# Reading an antibody interface with a DUF448 protein

The target is a DUF448 domain-containing protein from Oceanidesulfovibrio, possibly just one domain of it.

Target sequence: MHDDARAETKRRVPERTCTVCRAKRPKSELLRFVAGEDGLVPDPKQILPGRGCYVCLHGECKSQLRQGHCRPRKRRG

The binder is an antibody Fv with heavy (HC) and light (LC) chains, each numbered sequentially.

Starting design: VH: QVQLQQSGGGSVKPGGSLKLSCSASGFTFKSLYISWVRQTPEKRLEWVASMYSPDHADYPDTVKGRFTISRDTVKNIVYLQMSSLRSEDTAMYYCVRLAIEKSYWGQGTTVTVSS VL: DVLLTQTPLSLPVSLGEQASISCRSSQSDLRSLYFNFIEWYLQKPGQSPKLLIYKVSDRKSGVPDRFSGSGSGTDFTLKISRVEAEDLGIYYCFQFDYFPWTFGGGTKLEIK

The target site spans strands and loops from Leu31 to Pro49, plus a loop and helical region from Leu57 to Gln67. All structures and outcomes here come from computation, not measurement. Each candidate is built on the best design so far and compared with it.

## 1. HC Ala99→Asp

HC Ala99, in CDR-H3, only grazes target residues Asp38 to Val41. Does an acid suit this spot?

Prediction: The candidate ranks lower and is dropped. It cannot be placed reliably, but a carboxylate would plausibly be unwelcome beside the target's Asp38 and its nonpolar neighbours.

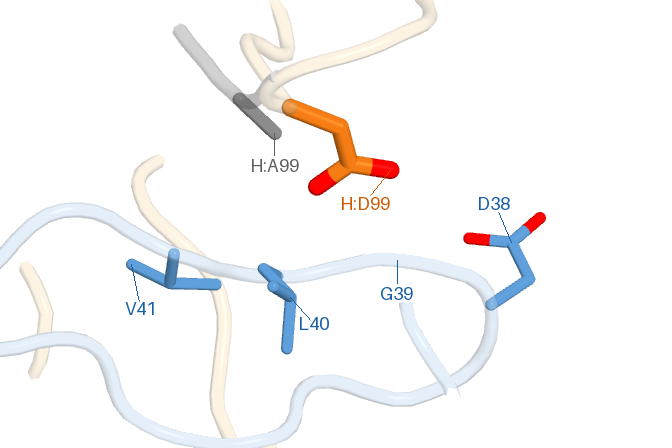
HC Ala99→Asp near target Asp38 to Val41, with the old side chain gray, the new one orange and target residues blue. Here and below, any dashes link polar atoms that lie close in one sampled model; a bond that most other predictions lack is treated as absent in the text.

## 2. LC Asn36→Phe

LC Asn36, in CDR-L1, rests against target Lys62 and Ser63. What happens when a ring replaces its amide?

Prediction: This design is predicted to bind better, and Phe is kept. It meets the same residues, probably covering the lysine's hydrocarbon stem more fully. The gain comes despite lost contacts between HC Tyr104 and target Asp38, and between LC Lys55 and target Leu65.

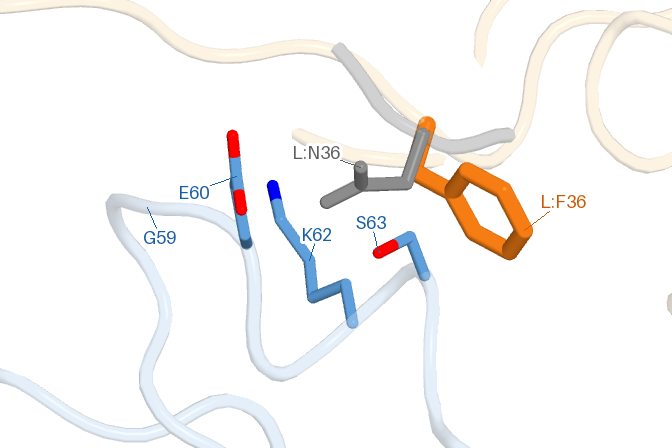
LC Asn36→Phe with target Gly59, Glu60, Lys62 and Ser63.

## 3. LC Phe35→Ser

Next door, LC Phe35 merely brushes target Lys62. Can a small polar residue stand in?

Prediction: Ser ranks lower, so Phe stays. Ser hardly reaches target Gly59 and Lys62, while LC Tyr34 loses its packing against Gly59 and Glu60. The ring may help shape the loop.

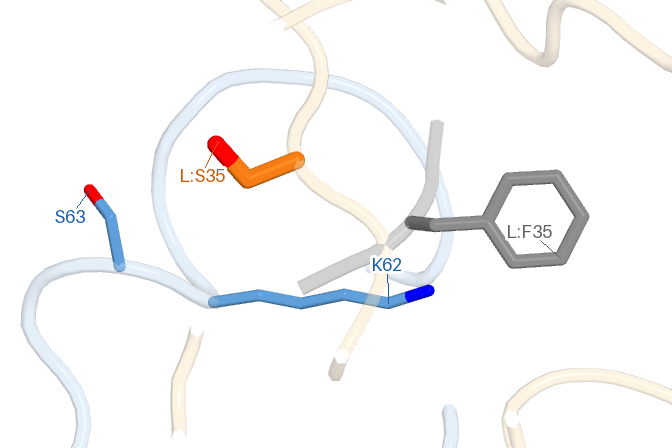
LC Phe35→Ser with target Lys62 and Ser63.

## 4. HC Ala99→Phe

HC Ala99 still only skims target Asp38, Leu40 and Val41. Is there room for a ring?

Prediction: The candidate ranks higher and becomes the best design so far. Phe lies against the target from Asp38 through Val41, apparently filling space that Ala left empty. The binder also shifts, giving HC Tyr52 new contacts and parting LC Tyr98 from target His58.

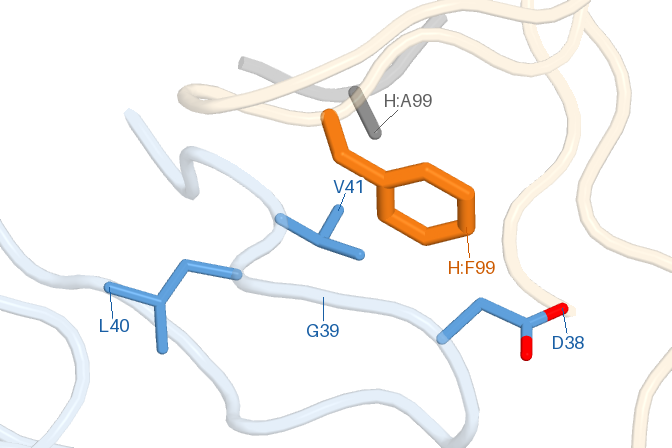
HC Ala99→Phe with target Asp38, Gly39, Leu40 and Val41.

## 5. LC Asp97→His

LC Asp97, in CDR-L3, forms a salt bridge with target Lys62. Can histidine take over?

Prediction: This version is predicted to bind far worse and is set aside. Its placement is too uncertain to read contacts from, but losing the negative partner for Lys62 is a likely cause.

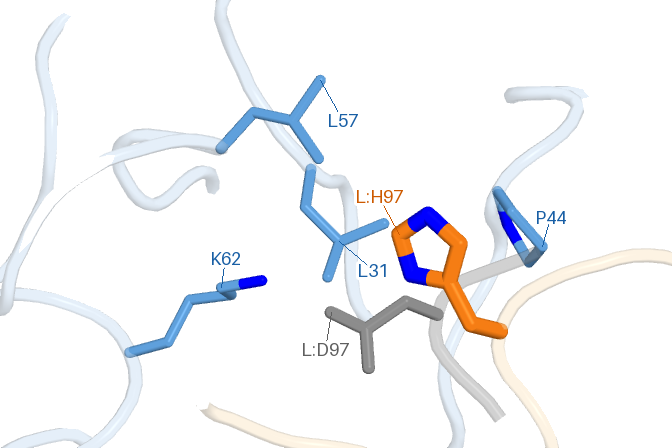
LC Asp97→His with target Leu31, Pro44, Leu57 and Lys62.

## 6. HC Tyr33→Leu

HC Tyr33, in CDR-H1, leans on target Val41. How does a smaller, aliphatic side chain fare?

Prediction: Leu ranks higher and is carried forward. It touches both Val41 and Leu48, suggesting a closer fit to this nonpolar patch. HC Tyr52 also trades target Val34, Val41 and Pro49 for Pro44, Lys45 and Ile47, which may contribute.

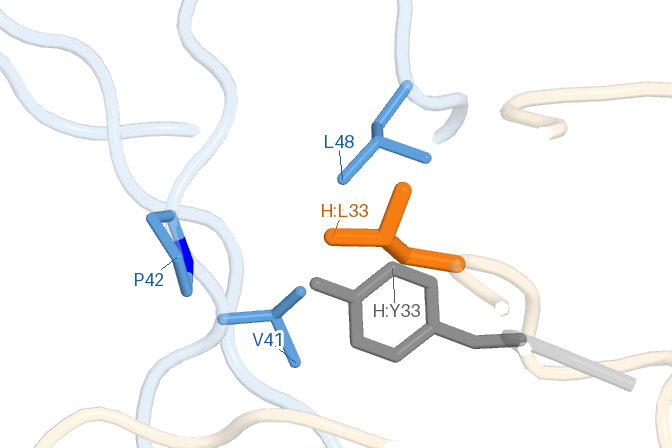
HC Tyr33→Leu with target Val41, Pro42 and Leu48, the old binder overlaid on the new pose.

## 7. LC Phe36→Ser

LC Phe36 covers target Lys62 and Ser63. Would a hydroxyl serve here?

Prediction: The design is predicted to bind worse, and Phe remains. Ser keeps both neighbours and adds a hydrogen bond to the Ser63 backbone, which seemingly cannot repay the loss of the ring's surface.

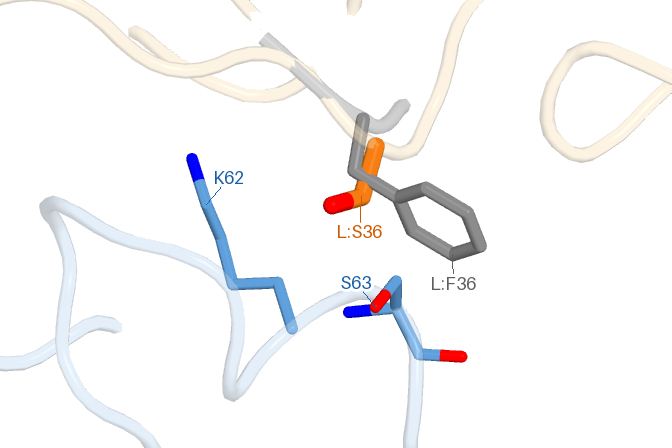
LC Phe36→Ser with target Lys62 and Ser63.

## 8. LC Ser32→Asn

LC Ser32, in CDR-L1, makes only glancing contact with target His58. Does a longer polar residue matter?

Prediction: The ranking is about the same, and Ser is retained. Asn settles against His58 and gains a hydrogen bond involving the backbone. Such a bond may do little more than replace one with water.

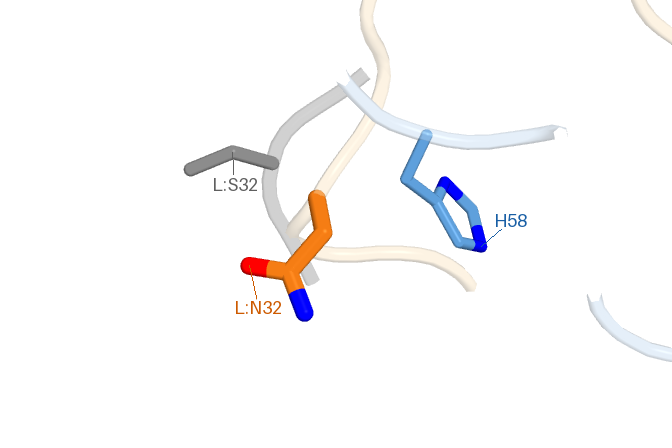
LC Ser32→Asn with target His58.

## 9. LC Tyr34→Arg

LC Tyr34 sits against target Gly59 and Glu60, with a backbone hydrogen bond to Lys62. What does a positive charge do here?

Prediction: The candidate ranks lower and is discarded. Arg keeps the backbone bond and forms a salt bridge with Glu60. However, the tyrosine's packing disappears and LC Tyr98 loses its hydrogen bonds to target Leu57 and His58, which probably outweighs the new charge pair.

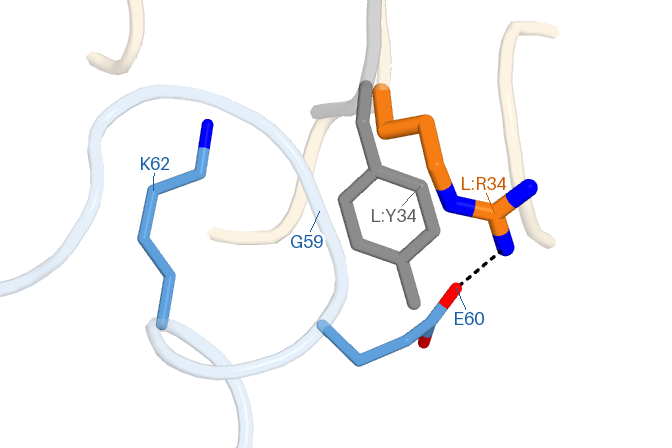
LC Tyr34→Arg with target Gly59, Glu60 and Lys62.

## 10. HC Leu32→Ile

HC Leu32, in CDR-H1, contacts target Pro49. Does moving the side chain's branch make a difference?

Prediction: The two rank about equally, so Leu stays. Ile leaves Pro49 and only brushes Leu48, suggesting that the proline contact contributes little.

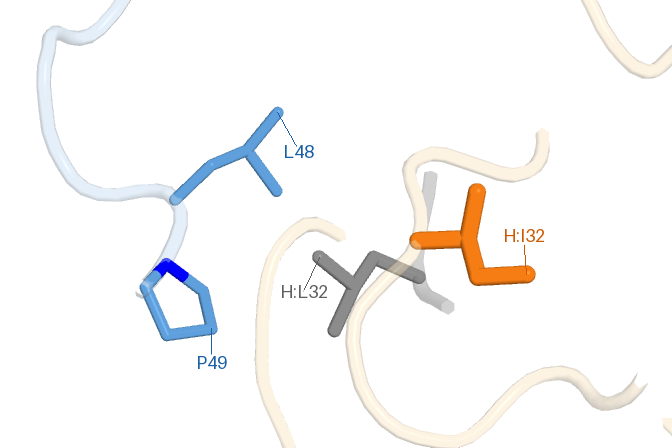
HC Leu32→Ile with target Leu48 and Pro49.

## 11. HC Asp58→Tyr

HC Asp58, in CDR-H2, lies against target Lys45 and forms a salt bridge with it. How does an aromatic residue compare?

Prediction: The ranking hardly moves, and Asp is kept. In a shifted pose, Tyr hydrogen-bonds to target Asp43 and meets Pro44, Ile47 and Leu48, while HC Tyr52 changes partners. These gains appear to balance the lost salt bridge.

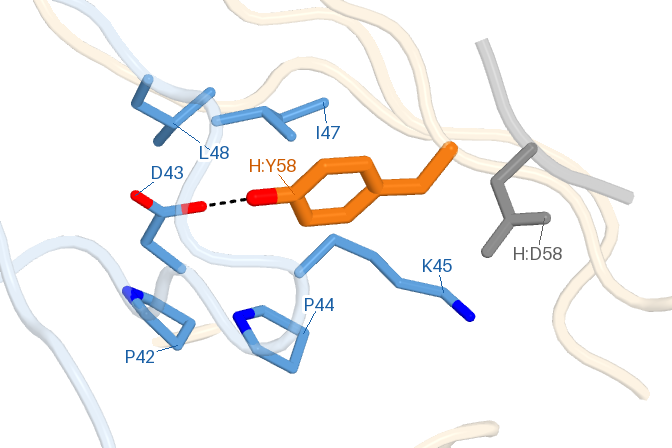
HC Asp58→Tyr with target Pro42 to Lys45, Ile47 and Leu48.

## 12. HC Phe99→His

HC Phe99 now rests on target Asp38, Gly39 and Val41. Is a polar ring equivalent?

Prediction: His ranks far lower and is dropped. It touches the same residues, but HC Arg97 loses its salt bridge to target Glu37, HC Tyr104 its packing against Asp38, and LC Trp101 its contact with Pro42. The position seems to need nonpolar bulk.

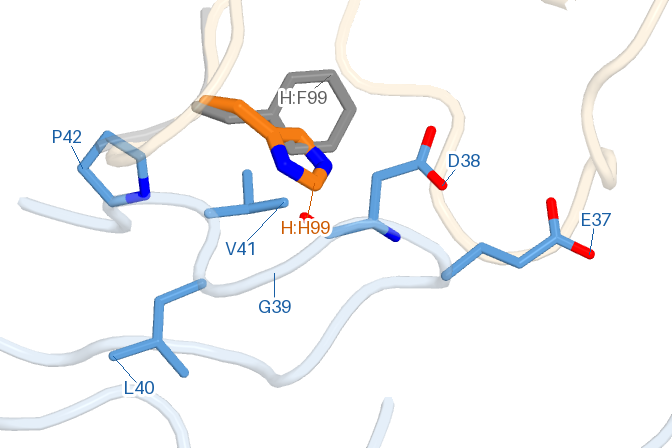
HC Phe99→His with target Glu37 through Pro42.

## 13. LC Asp97→Ala

LC Asp97 still pairs with target Lys62. What if it is trimmed to a methyl group?

Prediction: The result is predicted to bind far worse, so Asp stays. No dependable binding arrangement emerges. Since small Ala and bulky His both rank far below Asp, the missing carboxylate is a likelier explanation than crowding.

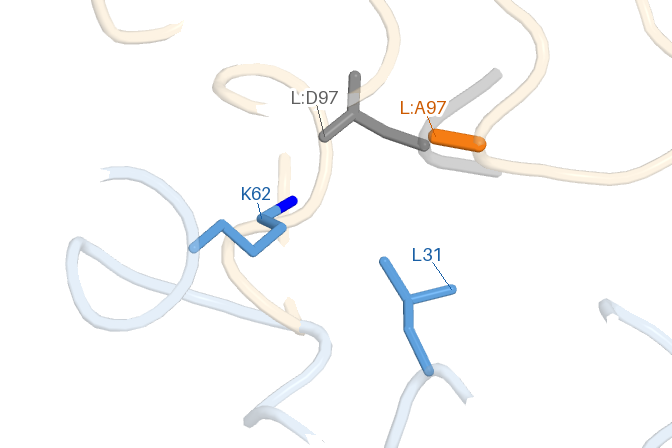
LC Asp97→Ala with target Leu31 and Lys62, the variant overlaid on the earlier design's pose.

## 14. LC Phe36→Met

LC Phe36 lies over target Lys62 and Ser63. Can a flexible nonpolar chain do the same job?

Prediction: Met ranks lower and is not adopted, although it reaches the same residues. With Asn and Ser also behind Phe, a flat, rigid ring appears to matter beyond hydrophobicity alone.

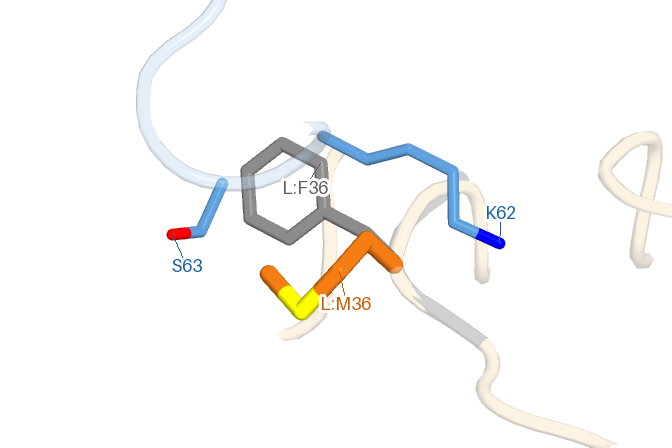
LC Phe36→Met with target Lys62 and Ser63.

## 15. LC Phe35→Met

LC Phe35 has only a faint contact with target Lys62. Is methionine an adequate substitute?

Prediction: This substitution is predicted to bind worse, leaving Phe in place. Met touches Lys62 just as lightly, so direct contacts do not explain the drop. Distant CDR-H2 contacts rearrange, consistent with the ring helping to position the binder.

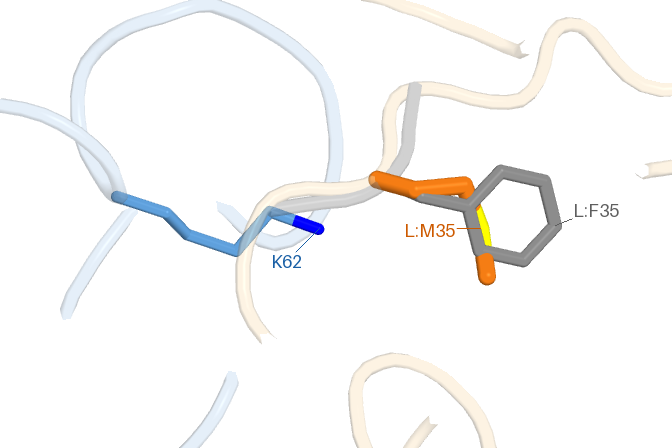
LC Phe35→Met with target Lys62.

## 16. HC Tyr104→Lys

HC Tyr104, in CDR-H3, rests against target Asp38 and hydrogen-bonds to it. How does lysine fare beside this acid?

Prediction: The candidate ranks lower, and Tyr is retained. Lys makes no lasting target contact, so the tyrosine's interactions are apparently lost without compensation. HC Lys64 also comes near the like-charged target Lys45.

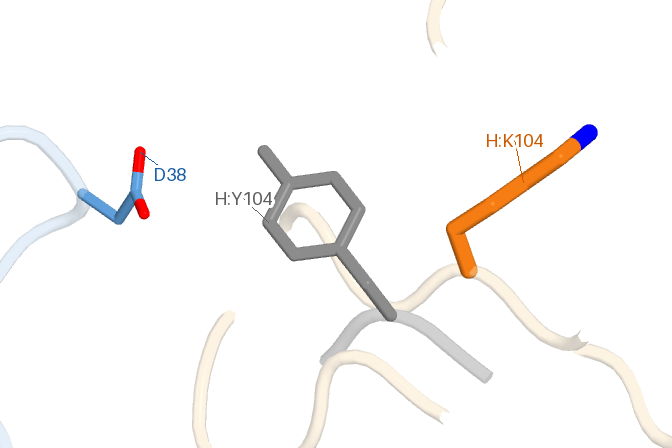
HC Tyr104→Lys with target Asp38.

## What this target wants

The best design overall carries LC Asn36→Phe, HC Ala99→Phe and HC Tyr33→Leu. It is predicted to bind far better than the start, with a confidently modelled interface.

Final design: VH: QVQLQQSGGGSVKPGGSLKLSCSASGFTFKSLLISWVRQTPEKRLEWVASMYSPDHADYPDTVKGRFTISRDTVKNIVYLQMSSLRSEDTAMYYCVRLFIEKSYWGQGTTVTVSS VL: DVLLTQTPLSLPVSLGEQASISCRSSQSDLRSLYFFFIEWYLQKPGQSPKLLIYKVSDRKSGVPDRFSGSGSGTDFTLKISRVEAEDLGIYYCFQFDYFPWTFGGGTKLEIK

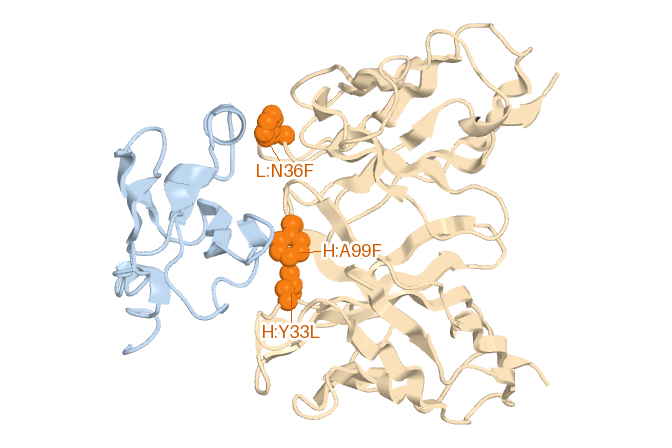
The whole final complex, with the target pale blue, the binder pale orange and side chains that differ from the start as orange spheres.

Around target Lys62, the predictions favor an acid at LC 97 and a phenyl ring at LC 36, supported by LC Tyr34 and Phe35. Along target Asp38 to Val41, they favor nonpolar bulk at HC 99 and Tyr at HC 104, with Leu at HC 33 spanning Val41 and Leu48. HC Ile100 and LC Phe37, Tyr98 and Trp101 also line the modelled interface but are untested. LC 32, HC 32 and HC 58 tolerate the substitutions tried.

The predictions disfavor removing the LC 97 carboxylate, placing Asp or His at HC 99, and exchanging the rings at LC 34 to 36 or HC 104 for non-aromatic side chains, even where a new hydrogen bond or salt bridge forms.